Tuning a nanobody against a Sphingomonas protein

The starting design was a nanobody of 115 residues, modelled against a short chain dehydrogenase-like domain-containing protein from Sphingomonas. It lay across a target helix and the neighbouring strand, holding on mainly through CDR2 and nearby framework residues. Every structure and every verdict on binding here came from computation, not measurement.

Target sequence: MRLTLEPGDDIAALVRAGAGESLVVVIPSMLDSLAMAQARASIGPLAIERSPATRVNAIVLVEGAASAHVDAAVNFLEQAQSTTGQVIEILPR

Starting nanobody: QVQLQESGGGLVQAGGSLRLSCAVSGITISDFAMYWYRQAPGKQRELVAIISSDDFEMYADSAKGRFTISRDNTKNTVYLQMDNLKPEDTAVYYCNAILEGAEYWGQGTQVTVSS

Predicted starting complex, target first:
């Protein structure tokens, strides 16, 4: 399940409400530095909390990230059944 | 039969560099995403990097800015260039491919970074 984090969202509430065996949080590039650091740091503990039933991973967008690359990154993390608690950054080109 | 074989691991001092190789047979790597993982003693295996079939690269936070995934399709080989190594990078490194819902793993190559 893809979970899109909006500015001002509570990432813990978003992940705790998620359903299924795999959650991928999409973290937008426009968060301020404190909000970004908090979002990145939250993924590990939330994956532990949802383990073993649910994997939790995140993708950090950079400015100008193509929607096709975001879709591909989500798909890779959904297929990677051995992966939880990871934060992946999508690089421009 | 799909086979992946890692090499290039070893003992290196902090700040040093290593290049890992993953030789692949049984599939054409240009058609698939390829993955690097690592597992430190007593820890869960963690994703390090992904390269898509169109050479789109993705990195875990721990690898960003220090590691580079690449491939040579003519040699059917995937690489992980690791720079500015730290003791916390000590792990067994595995390459992986996912084909038709099945995961294929290499045997791993040990990387040890001394302080």

Residues are numbered sequentially along each chain, not by an antibody scheme. On the helix, target Phe76 was surrounded by the binder's Ala33, Ile50, Ser52 and Met58. On the strand, target Glu89 formed a backbone hydrogen bond with binder Tyr59 and a salt bridge with binder Lys64. A second salt bridge joined binder Asp61 to target Arg40. This design was the first template, meaning the best design so far, on which new mutations were made.

The first mutation was Y59I in CDR2, where the tyrosine rested on target Leu91 while its backbone paired with Glu89. As for Y59I, the binder ended up with about the same predicted binding as before. Isoleucine kept both contacts, plausibly because a backbone bond requires no particular side chain. Binder Glu57 gained a backbone bond to target Leu91 and binder Met58 reached target Ile90, but the template stayed unchanged.

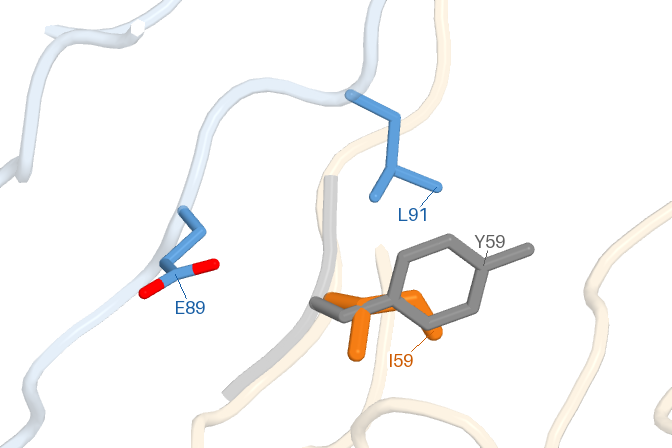
Y59I beside target Glu89 and Leu91, with the old side chain gray, the new one orange and target residues blue. Each close-up shows one of several predicted models, with close polar atoms joined by dashes; the text goes by what most predictions agree on, which may be fewer bonds.

S52Y replaced a small CDR2 serine that lay against target Phe76. When it came to S52Y, predicted binding got far worse. The complex could not be modelled reliably, so the new contacts were unknown. A tyrosine ring probably needed more room than the helix allowed.

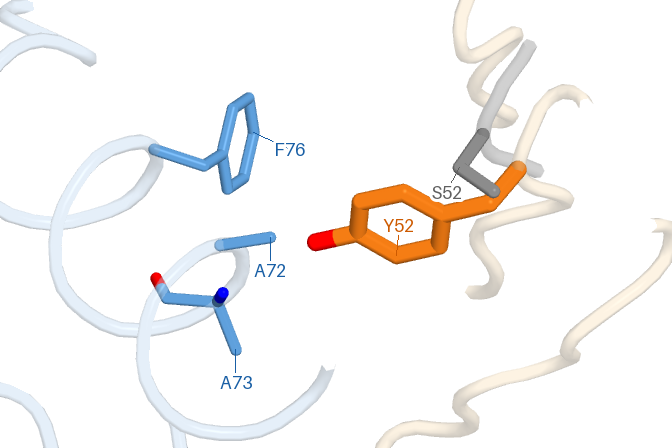
S52Y with target Ala72, Ala73 and Phe76.

Y35K changed a CDR1 tyrosine that only grazed target Phe76. Given Y35K, the design was expected to fall far short of the template in binding. No dependable pose emerged. Lysine may have brought a charge into nonpolar surroundings, where shedding its water is costly.

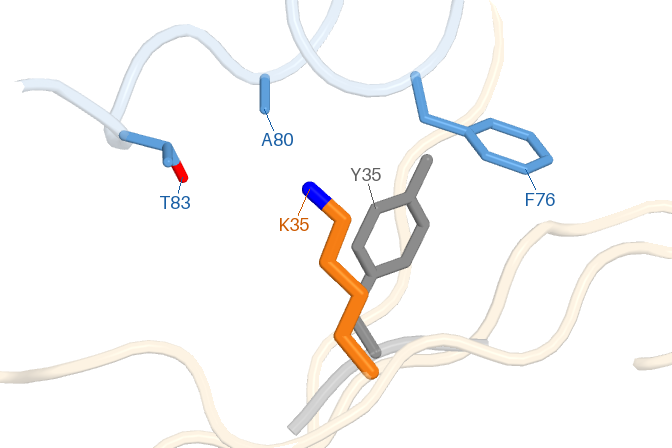
Y35K with target Phe76, Ala80 and Thr83.

F56Q exchanged the CDR2 ring that leaned on target His69 and Ile90 for an amide. The F56Q form was predicted to grip the target less tightly, and its placement was uncertain. Flexible, polar glutamine likely offered a poorer packing surface than a flat ring.

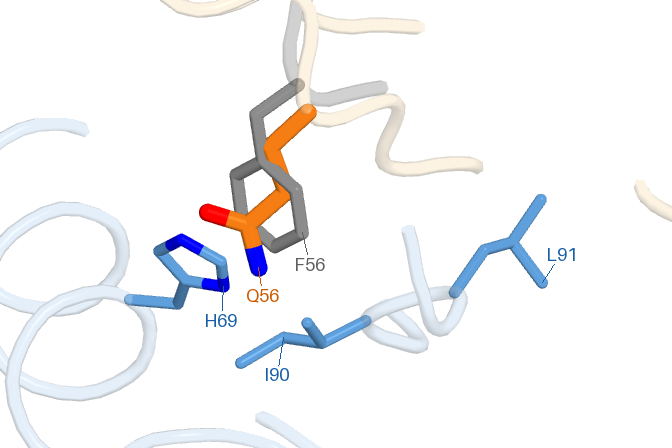
F56Q with target His69, Ile90 and Leu91.

E57L altered the adjacent CDR2 residue, which made only glancing contact with target Leu91. In the event of E57L, affinity was expected to decrease. There was no trustworthy model of the complex, and the original faint contact did not explain the loss.

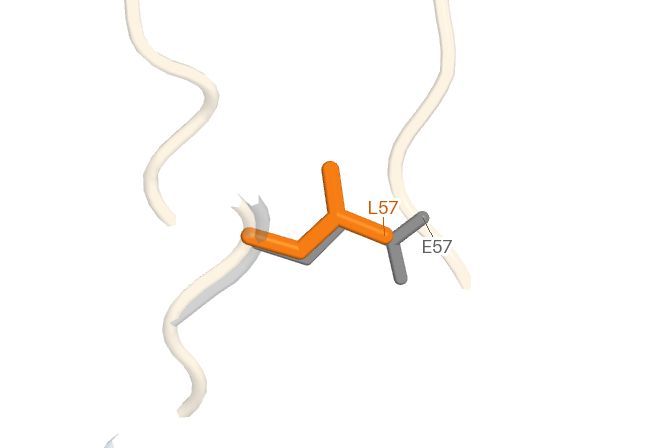
E57L, with no target residue near enough to be drawn.

The next design combined F56L and Y59W. Binder Phe56 had touched target His69 and Ile90, and binder Tyr59 had met target Glu89 and Leu91. As for this pair, the binder ended up binding about as well as before in the prediction. Both replacements preserved those contacts, suggesting that other sizeable hydrophobic groups could serve in this template. Neither was carried forward.

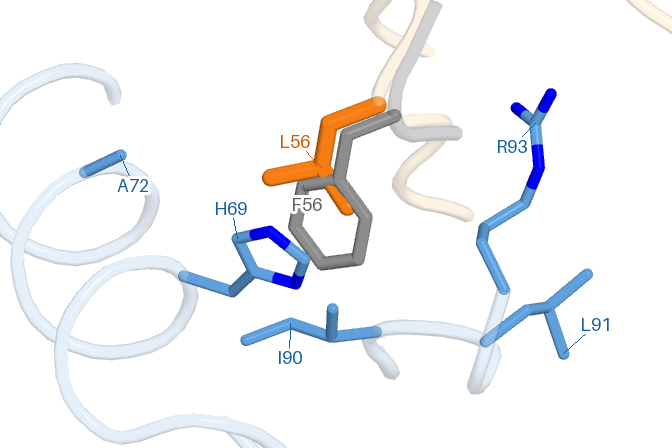
F56L with target His69, Ala72, Ile90, Leu91 and Arg93.

I50V and F56D came together, shortening the isoleucine on target Phe76 and replacing the ring on target His69 and Ile90 with an acid. When it came to these mutations, computed binding got far worse, with no clear binding arrangement. Lost packing at either site, or a partly buried carboxylate, could have been responsible; the effects could not be separated.

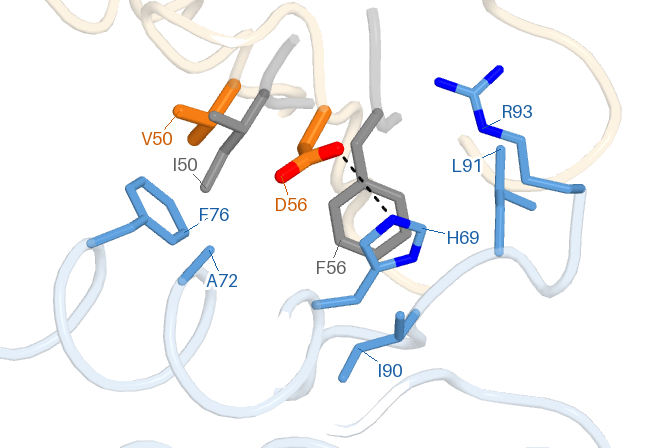
F56D and I50V with target His69, Ala72, Phe76, Ile90, Leu91 and Arg93.

S52T was paired with E103S. Binder Ser52 had touched target Phe76, while Glu103 in CDR3 had hydrogen bonded to target Ser82. Given both mutations, the design was expected to bind far more weakly than the template. It could not be placed with confidence. Crowding by threonine's extra methyl group and loss of the glutamate's bond were both possible causes.

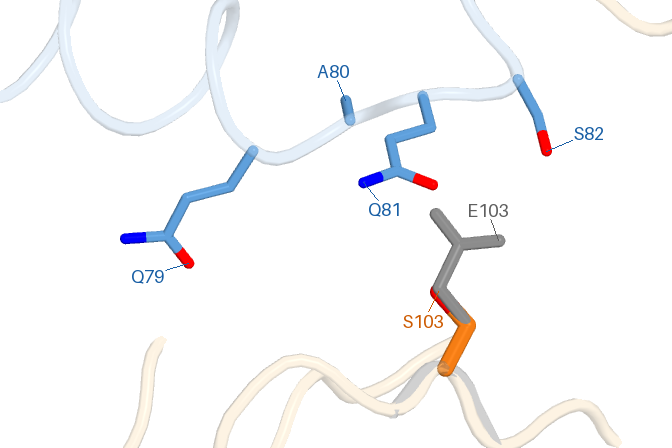
E103S, laid onto the template's pose, with target Gln79, Ala80, Gln81 and Ser82.

I50L moved a branch in the CDR2 side chain that pressed on target Phe76. The I50L form was predicted to hold the target far less tightly, and its pose was unresolved. Since leucine and isoleucine are alike in size and hydrophobicity, shape or backbone preference probably mattered here.

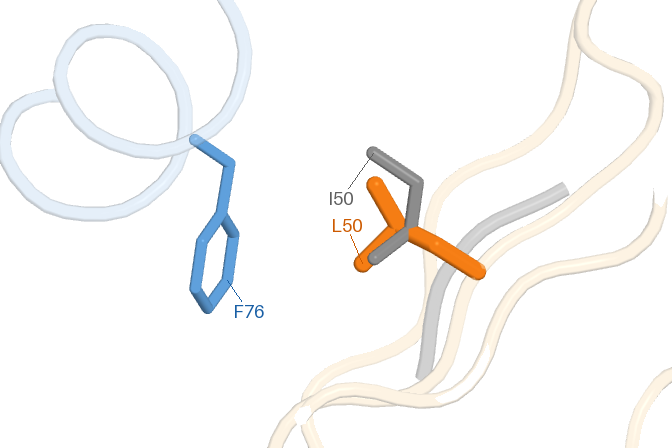
I50L with target Phe76.

Y35A cut the CDR1 tyrosine that skimmed target Phe76 down to a methyl group. With Y35A, predicted affinity increased greatly, and this design became the template. Binder Ala35 packed against Phe76, as did framework Tyr37 and Leu47, while binder Phe56 reached target Ala68. The binder's Ser52 and Met58 left Phe76, and its Glu103 lost the bond to target Ser82. The bulky tyrosine had probably kept the target's ring from settling against the framework. Alanine would have made room without the charge that lysine brought.

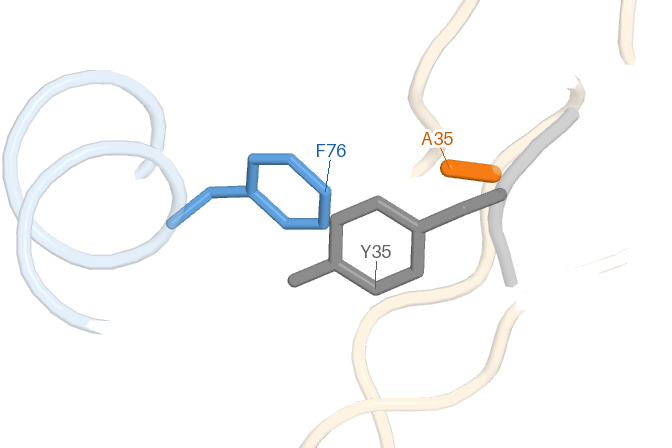
Y35A with target Phe76.

F56H and L99K were then made together. In the new template, binder Phe56 touched target Ala68, His69 and Arg93, and Leu99 in CDR3 just brushed target Gln79. As for this combination, the binder ended up with roughly unchanged predicted binding. Histidine lay against target Ala68, His69 and Ala72, lysine stayed at the margin, and binder Gly101 lost its backbone bond to Gln79. One flat ring seemed able to stand in for another, and the template was retained.

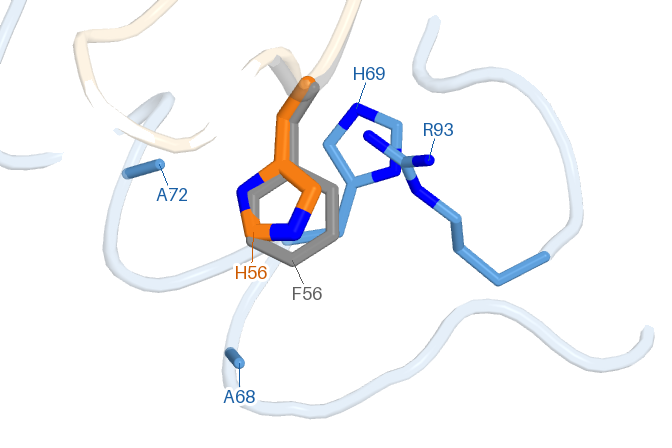
F56H with target Ala68, His69, Ala72 and Arg93.

Y59I was tried again, now alongside Ala35, with the tyrosine still meeting target Glu89 and Leu91. When it came to Y59I, modelled binding stayed about where it was, and the mutation was not adopted. Isoleucine reproduced the backbone bond and the packing, again suggesting a tolerant position.

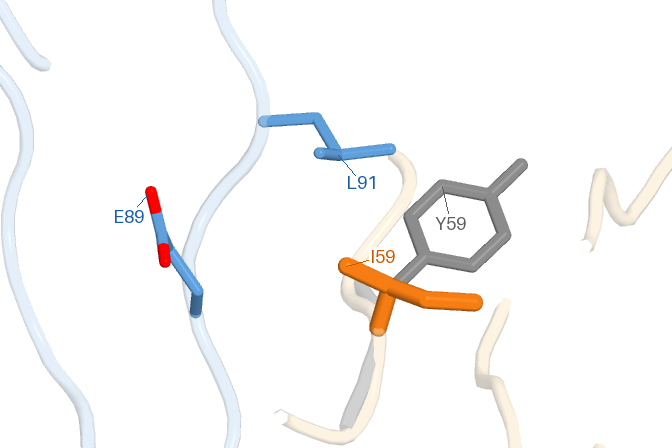
Y59I with target Glu89 and Leu91.

Another design joined F56Y to Y59I, adding a hydroxyl to the ring on target Ala68, His69 and Arg93 and replacing the tyrosine at target Glu89 and Leu91. Given this pair, the design was expected to surpass the template in binding, and both mutations were carried forward. Binder Tyr56 kept the ring's contacts and added target Ala72, while those of Ile59 matched its predecessor's. Because Y59I alone had been neutral, the gain probably came from Tyr56 covering more of the helix, although the two could have cooperated.

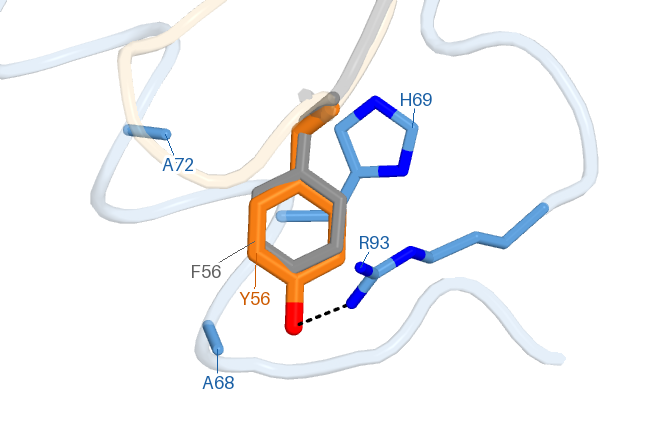
F56Y with target Ala68, His69, Ala72 and Arg93.

Y56S kept a hydroxyl but removed the ring spanning target Ala68, His69, Ala72 and Arg93. The Y56S form was computed to grip far less tightly. Serine reached only His69, and binder Glu57 lost its backbone bond to that residue. A hydroxyl apparently could not do the job without the ring beneath it.

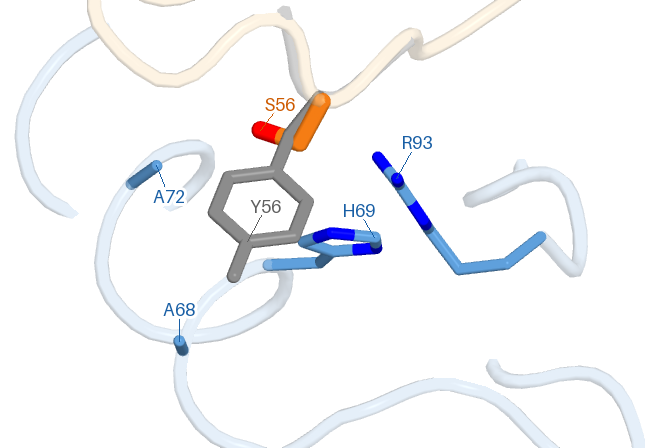
Y56S with target Ala68, His69, Ala72 and Arg93.

D54E lengthened a CDR2 aspartate whose contact was a backbone hydrogen bond to target Arg93. In the event of D54E, affinity was expected to increase, and this design became the template. Glutamate kept the same bond and added no contact, so the interface did not explain the gain.

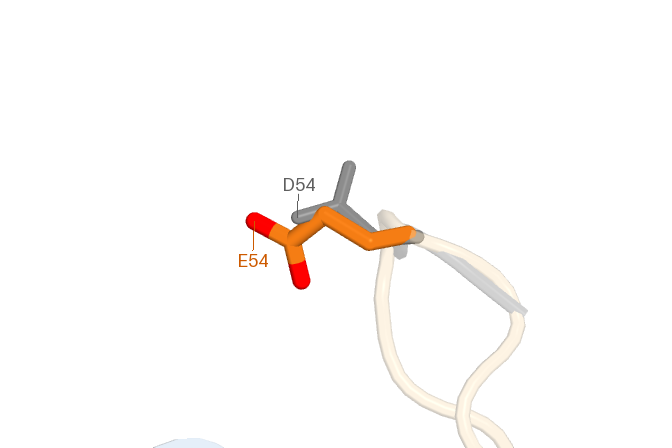
D54E, with no target residue near enough to be drawn.

Y56L put a branched aliphatic group in place of the ring on target Ala68, His69, Ala72 and Arg93. As for Y56L, the binder ended up with far worse predicted binding. Leucine retained only Ala68 and His69, and binder Ile50 lost touch with target Ile88. Leucine had been tolerated alongside Y59W in the starting design, but here it replaced tyrosine in a rearranged interface that seemingly depended on broader coverage.

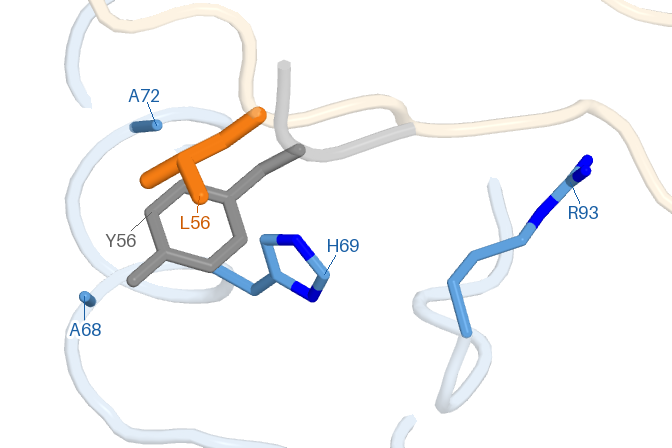
Y56L with target Ala68, His69, Ala72 and Arg93.

G101T added a side chain to a CDR3 glycine whose backbone bonded to target Gln79. When it came to G101T, predicted binding stayed about level, and the template stood. Threonine made no lasting target contact, which suggested that this bond contributed little.

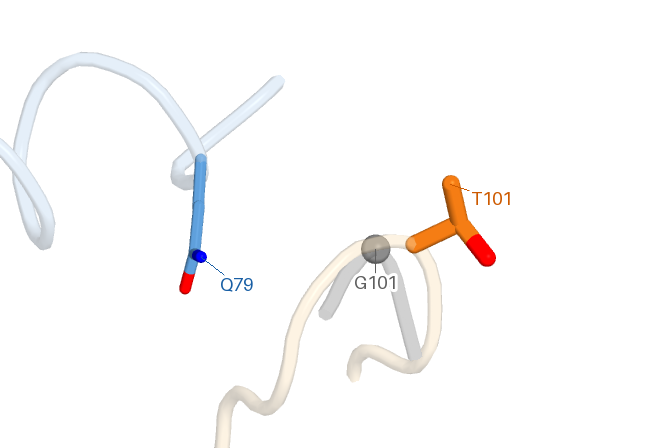
G101T with target Gln79.

The best design overall carried Y35A, D54E, F56Y and Y59I. It was predicted to bind far better than the starting nanobody, and its interface was modelled with confidence.

Final nanobody: QVQLQESGGGLVQAGGSLRLSCAVSGITISDFAMAWYRQAPGKQRELVAIISSEDYEMIADSAKGRFTISRDNTKNTVYLQMDNLKPEDTAVYYCNAILEGAEYWGQGTQVTVSS

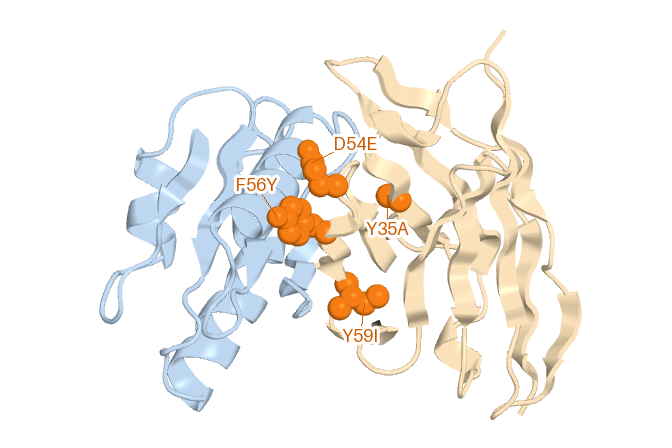
The whole final complex, with the target pale blue, the binder pale orange and side chains that differ from the start as orange spheres.

Taken together, the predictions favored a close-fitting, largely nonpolar cradle for target Phe76, built from the binder's Ala33, Ala35, Tyr37, Leu47, Ile50 and Ile98. Position 35 did best small and uncharged, and position 50 as isoleucine. At binder position 56 they favored a flat ring, preferably tyrosine, across target Ala68, His69, Ala72 and Arg93. Along the strand, binder residues 57 and 59 paired through their backbones with target Leu91 and Glu89, and position 59 accepted several large hydrophobic side chains. Glutamate was preferred at binder positions 54 and 57, for unclear reasons. The salt bridges from binder Asp61 and Lys64 persisted but were never tested. The predictions argued against lysine at 35, leucine at 50 or 57, a bulky ring at 52, and giving up the ring at 56.